# A minibinder against the sheet and helices of a plasmid stabilization protein

The surface covered by the binder combined the edges of two β-strands, a nonpolar patch between the strands and helices, and a rim of charged residues. It belonged to a plasmid stabilization protein from Cyanobacteriota, possibly to a single domain of it. All structures and changes in binding described here were computed with a structure prediction model, and none was measured in the laboratory.

Target sequence: MNTQYLPSFIKDLKALKSTPVFEPIQALVFAEIPNITKFEDIANLKKLKGYENAYRIRLGDYRIGVVFDG

Starting binder, 78 residues: MEKLTFKFKDEESKKKILKKIEELGLTKKSIEKKFKEYKSVASSSKSNGIYLLVILEKKGVFPKFDLKNNKVFFPPID

Predicted complex (target, then binder):
Amino acid sequence: MNTQYLPSFIKDLKALKSTPVFEPIQALVFAEIPNITKFEDIANLKKLKGYENAYRIRLGDYRIGVVFDG
Amino acid sequence: MEKLTFKFKDEESKKKILKKIEELGLTKKSIEKKFKEYKSVASSSKSNGIYLLVILEKKGVFPKFDLKNNKVFFPPID
Repeated sequence: MNTQYLPSFIKDLKALKSTPVFEPIQALVFAEIPNITKFEDIANLKKLKGYENAYRIRLGDYRIGVVFDG
Repeated sequence: MEKLTFKFKDEESKKKILKKIEELGLTKKSIEKKFKEYKSVASSSKSNGIYLLVILEKKGVFPKFDLKNNKVFFPPID
């Protein structure tokens, strides 16, 4: 799946480097998501109400905000 | 480029969101930076895909970026 990362998203992730959530998020966004063929197969995915193409992915105490333009 | 507009559902939601943004250290400037980054990345990509925008703690604010209208909408939190 075509995957794009905002520069400031990379900063958000780096700020979590000392937390237990860093490695799972890193694996999700750099390994798992790029290799998924169907967007709906992403685990813990939820569409944000009142938004077009906006979703969040839940991981522990954190949420990853994404846009899917597919 | 048109001026970026921040939109809220209502005045109560605006007050909650602005307080939460302050607590998280998210500034209007940082949100504008994310909008500009998303616009740049979206305009340079020729194929549909997924765009990773932000990581927030579970009560965080998830802005919707409307590239066509230069707007950032903040849905109610809770």

The binder's first strand, residues 50 to 57, paired with the target's backbone at Asn2, Gln4 and Leu6 on one side and Arg63, Gly65 and Val67 on the other. Its second helix lay over target residues Leu6 to Ser8. At each step, mutations were made in the template, the best design so far, and judged against it.

## The first strand and the neighbouring helix

Step 1 combined L53Y, I55H and L56P, and the variant ranked far worse, with no reliable model of the complex. In the binder's first strand, Leu53 had touched target Leu6 and Val67, Ile55 had occupied a largely nonpolar pocket, and the backbone of Leu56 had bonded to target Arg63. Proline lacks an amide hydrogen and may have disrupted strand pairing, although the three effects could not be separated.

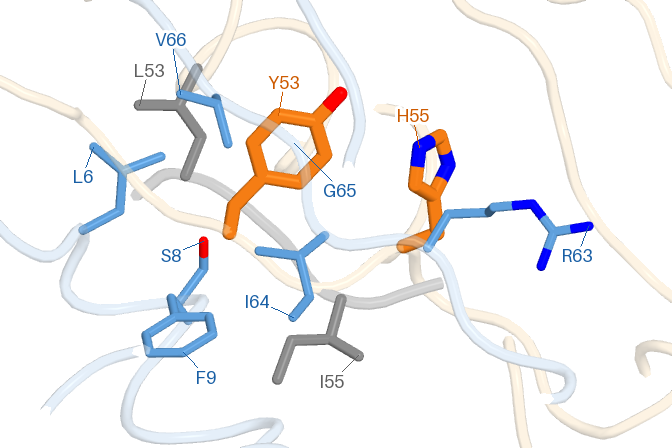
L53Y and I55H near target Leu6, Phe9 and Arg63 to Val66, with old side chains gray, new ones orange and target residues blue. The close-ups each come from a single predicted structure, whose polar contacts are dashed; the text goes by what most predictions agree on, which may be fewer bonds.

In step 2, K34L, Y38F and V54L together were predicted to be severely damaging. On the binder's helix, Lys34 had bonded to target Ser8 and Asp12, and Tyr38 had rested on target Leu6 and Val67; binder Val54 had paired with target Gly65. The variant could not be placed with confidence, leaving the cause open.

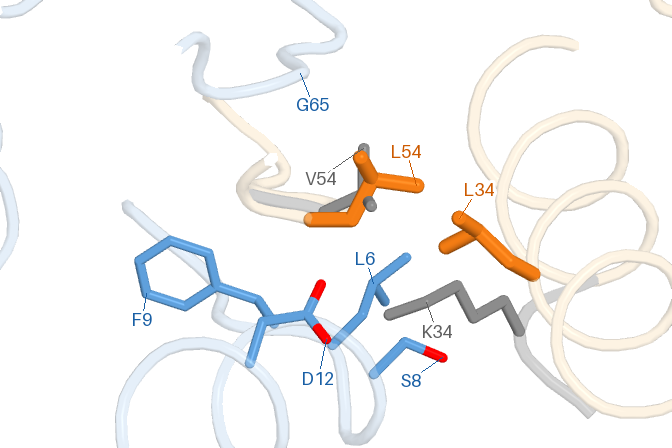
V54L and K34L with target Leu6, Ser8, Phe9, Asp12 and Gly65.

With K34Q alone, in step 3, predicted affinity decreased. Glutamine could not preserve the binder lysine's salt bridge to target Asp12, but no dependable complex emerged to show whether that mattered.

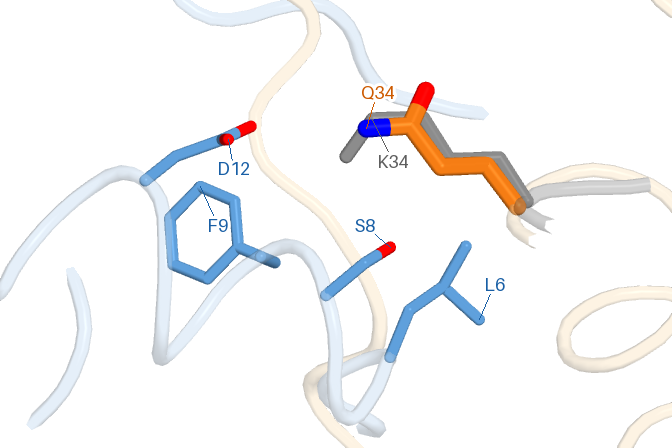
K34Q, laid onto the earlier design's pose, beside target Ser8 and Asp12.

Step 4 introduced N48Y, Y51Q and F62Q, making the design much less likely to bind, by the model. Binder Tyr51, in the first strand, had covered target Gln4 and Val67. In the flanking loops, Asn48 had touched target Asp69 and Gly70, and Phe62 had lain against target Leu48, Arg56, Arg63 and Gly65. Losing two aromatic rings may have cost packing, but the variant's position was too uncertain to tell.

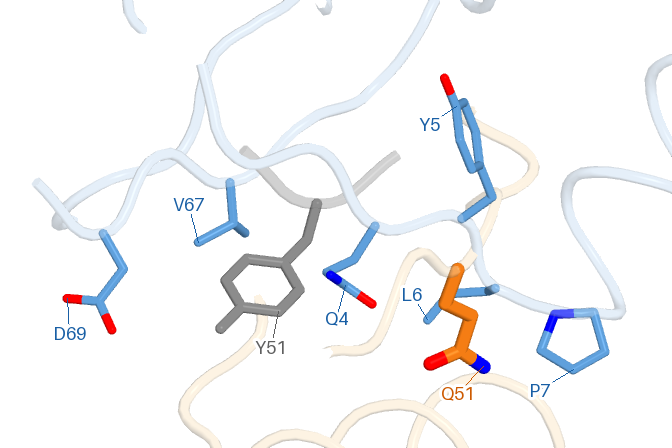
Y51Q, laid onto the earlier design's pose, near target Gln4, Leu6 and Val67.

K34L by itself, in step 5, was predicted to be tolerated, ranking about level with the template, which was retained. The binder's leucine only grazed target Leu6 and Ser8, giving up the lysine's hydrogen bond and salt bridge. Those bonds therefore seemed dispensable, and their loss could not explain the glutamine result. The decline in step 2 probably involved Y38F or V54L.

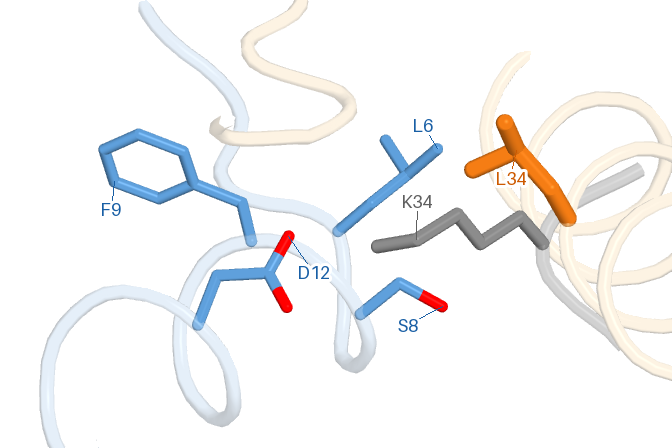
K34L beside target Leu6, Ser8, Phe9 and Asp12.

## Side chains facing the target's nonpolar patch

The mutations of step 6, Y38R, N48G and L52K, ranked far worse and gave no credible complex. Binder Leu52 had reached from the first strand to target Tyr5, Phe9, Val29 and Val66. Both it and the helix residue Tyr38 became positively charged beside nonpolar surface, a plausible cost, while the loop lost the Asn48 side chain.

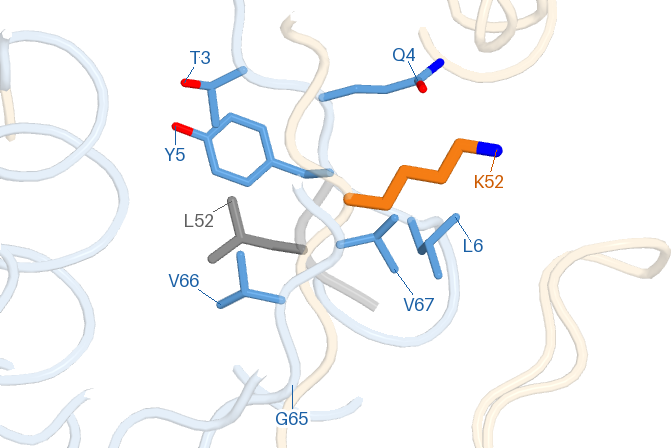
L52K among target Tyr5, Leu6, Val66 and Val67.

Step 7 made L52R alone, and predicted affinity decreased sharply. No binding mode was resolved, but this mutation isolated binder position 52. The surroundings of target Phe9 and Val29 presumably could not compensate for burying a long, charged side chain, which would also fit the lysine variant.

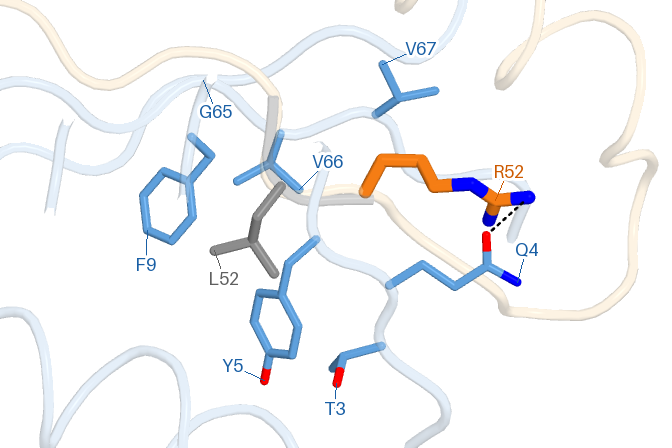
L52R near target Tyr5, Phe9 and Val66.

After I55H, in step 8, the design was less likely to bind, by the model, and its placement was uncertain. Binder Ile55 had nestled among target Phe9, Asp12, Leu13, Leu16, Ile25 and Tyr62. A flat, polar imidazole probably suited this mostly hydrocarbon pocket less well than a branched aliphatic group.

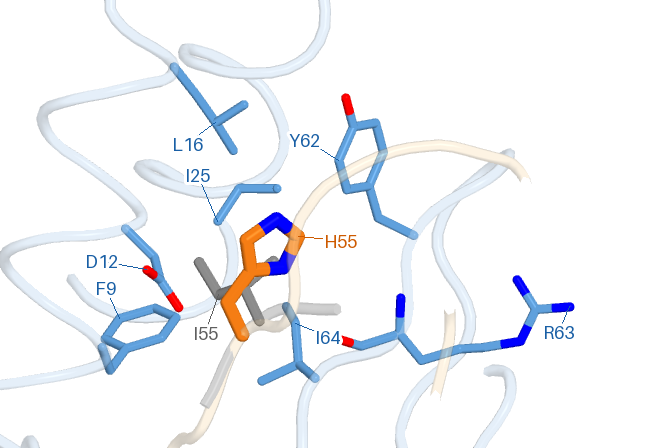
I55H surrounded by target Phe9, Asp12, Leu16, Ile25 and Tyr62.

## The binder's sheet and its surroundings

In step 9, K64A was predicted to be highly advantageous, and the variant became the template. Lys64, in the binder's second strand, had leaned on target Tyr51, whereas alanine only brushed target Leu48 and Ala54. Binder Phe73 now met target Tyr51, Pro75 reached target Leu48, and Gly49 gained a hydrogen bond to target Asp69. Removing the long, charged chain may have let these neighbours settle against the target, outweighing the loss of packing on target Val66 and of the salt bridge from binder Lys58 to target Asp61.

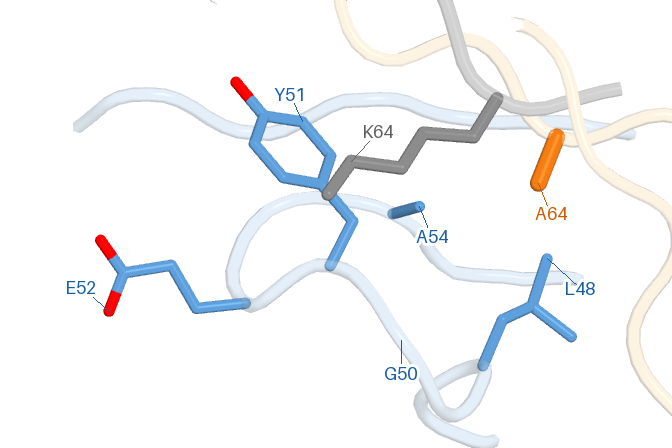
K64A beside target Leu48, Tyr51 and Ala54.

I55E, in step 10, ranked far worse than the new template. The binder's glutamate lost the isoleucine's pocket contacts and brought a negative charge close to target Asp12. More distant contacts also disappeared, including the backbone bond between binder Gly49 and target Asp69. Together with the histidine result, this suggested a need for a nonpolar side chain, with repulsion as an added penalty.

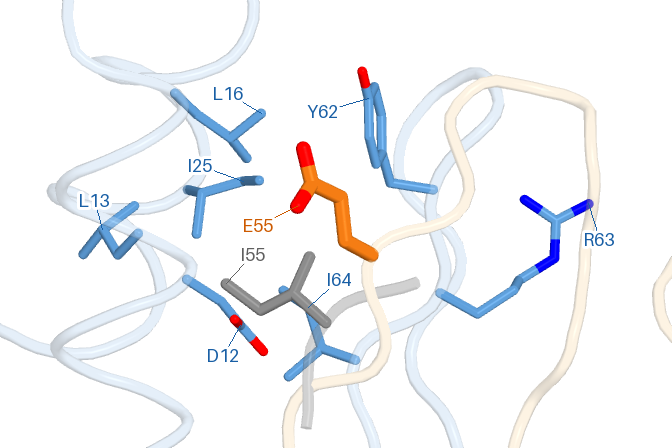
I55E near target Asp12, Leu13, Leu16, Ile25 and Tyr62.

For step 11, comprising E37D, F65L and I77L, the model predicted a large decrease in affinity and found no convincing complex. From the binder's helix, Glu37 had hydrogen-bonded to both the side chain and backbone of target Ser8, which the shorter aspartate might not reach. However, binder Ile77 had touched target Arg56 and Arg63, and Phe65, with no persistent target contact, may have supported the fold, so any of the three could have contributed.

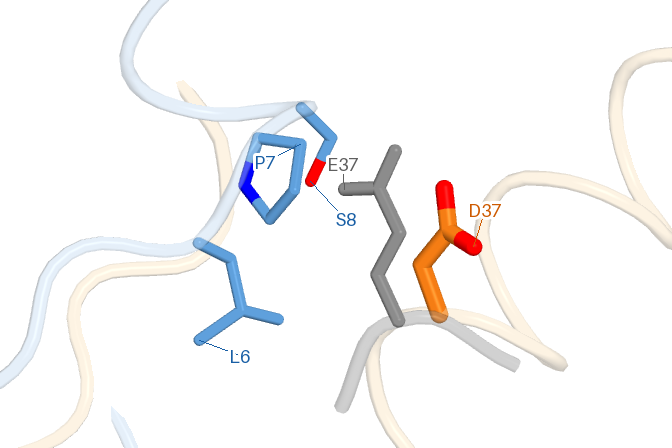
E37D beside target Leu6, Pro7 and Ser8.

Step 12 brought together N48M, D66K and F73K, which were predicted to be strongly damaging. Binder Asn48 had adjoined target Asp69 and Gly70, Asp66 had made no lasting contact, and Phe73, in the third strand, had rested on target Tyr51. Replacing that ring with lysine may have undone useful packing, though no trustworthy structure was available to confirm it.

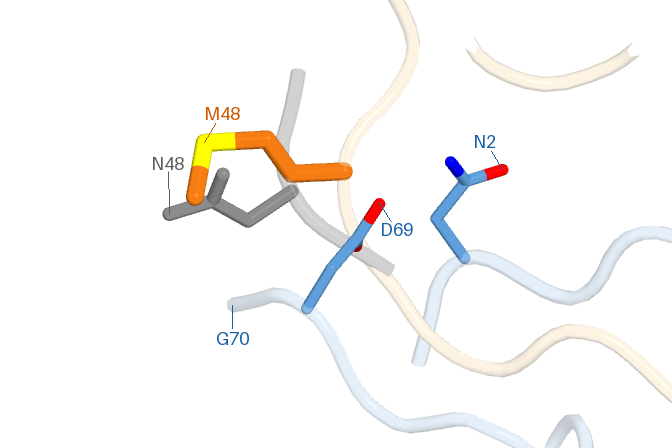
N48M near target Asn2, Asp69 and Gly70.

The combination of Y51H, L52K and K58Q in step 13 ranked far worse, again without a well-defined complex. It shrank the binder ring covering target Gln4 and Val67, and removed a loop charge near target Arg63. It also put a charge at binder position 52, a sufficient explanation if lysine behaved like arginine, so little could be concluded about the other mutations.

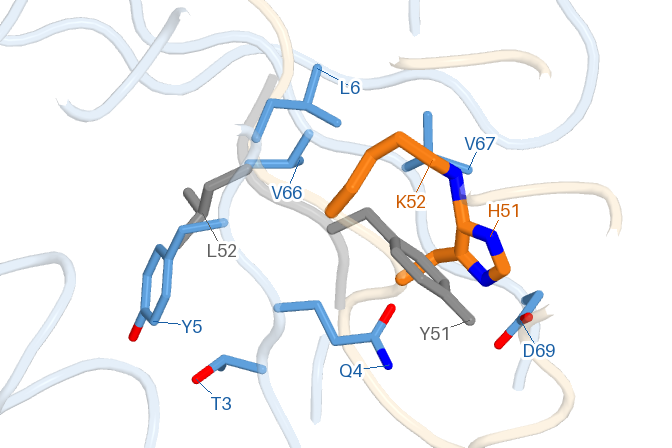
L52K and Y51H with target Gln4, Tyr5, Val66 and Val67.

## The ends of the first strand

S47G, in step 14, left predicted affinity essentially unchanged and was not carried forward. The binder's loop serine had hydrogen-bonded to target Asn2, whereas glycine made only glancing contact with target Asn2 and Asp69. This peripheral bond apparently contributed little.

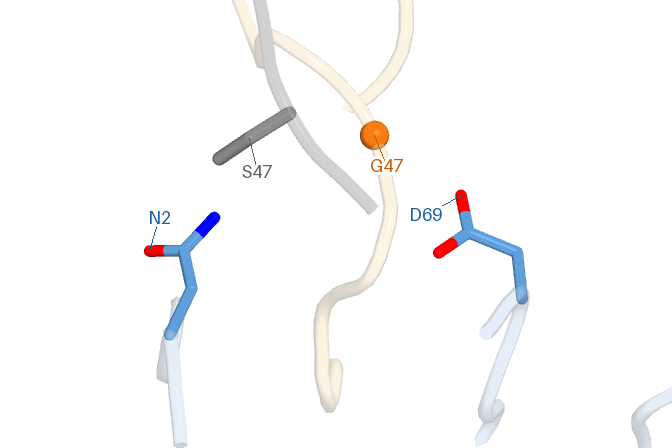
S47G beside target Asn2 and Asp69.

In step 15, E57K, K58G and F62L made the design more likely to bind, by the model, and all three entered the template. Binder Lys57 kept the glutamate's contact with target Tyr62 and added one with Asp61. Gly58 preserved the backbone bond to target Asp61 while removing a positive charge beside Arg63. Leu62 still touched target Gly65 but no longer Arg63. A better match of charges may have helped, although no mutation could be credited individually.

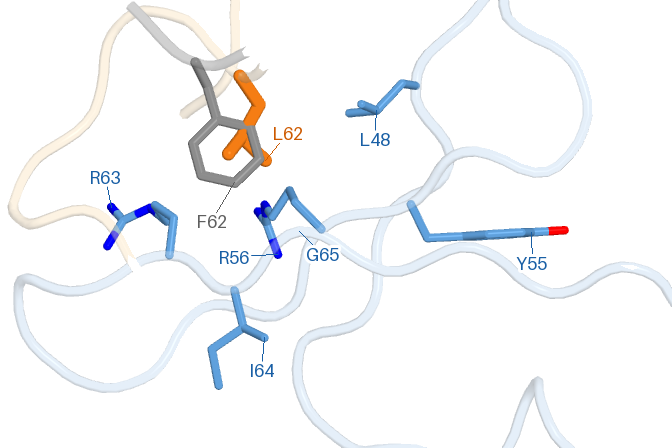
F62L near target Leu48, Arg56, Arg63 and Gly65.

With L56Q, in step 16, predicted affinity increased, and the mutation was kept. Like the leucine, the binder's glutamine paired with the backbone of target Arg63, but it also packed against that residue. Binder Asp78 gained a backbone hydrogen bond to target Arg56, while Lys57 lost its contact with target Asp61. A neutral, polar side chain that left the backbone free to pair probably suited this charged rim.

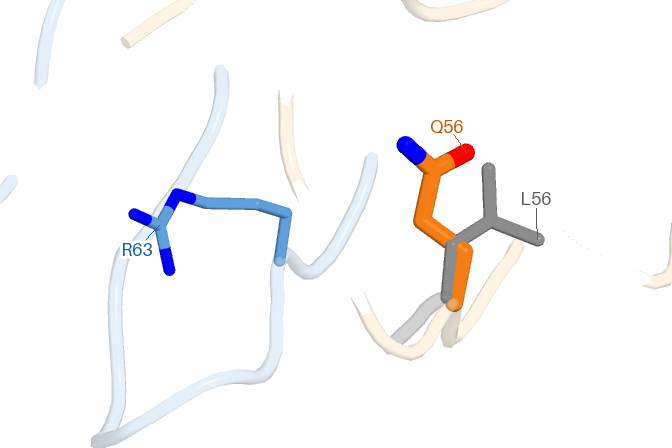
L56Q beside target Arg63.

## What the target asks of a binder

The best design carried L56Q, E57K, K58G, F62L and K64A. It ranked far better than the starting binder, and its interface was predicted with confidence.

Final sequence: MEKLTFKFKDEESKKKILKKIEELGLTKKSIEKKFKEYKSVASSSKSNGIYLLVIQKGKGVLPAFDLKNNKVFFPPID

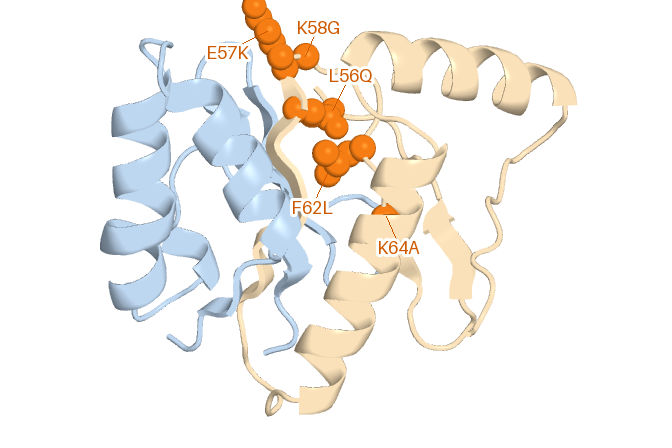
The whole final complex, with the target pale blue, the binder pale orange and side chains that differ from the start as orange spheres.

The predictions favored a binder strand paired with the target's backbone on both sides and anchored by aliphatic side chains: Leu52 against target Phe9 and Val29, and Ile55 in the pocket around target Leu13, Leu16 and Ile25. They argued against a positive charge at binder position 52, and against histidine or glutamate at 55. Binder Glu37 at target Ser8, Tyr38, Tyr51 and Leu53 over target Val67, and Phe73 on target Tyr51 were all retained, although their importance, like the harm of proline in the strand, was suggested only by combined mutations.

At the rim, the model preferred a small residue at binder position 64, near target Tyr51, and glutamine at 56, beside target Arg63. Lys57, Gly58 and Leu62 were favored as a group. The polar bonds of binder Ser47 and Lys34 appeared optional, though position 34 accepted leucine and not glutamine.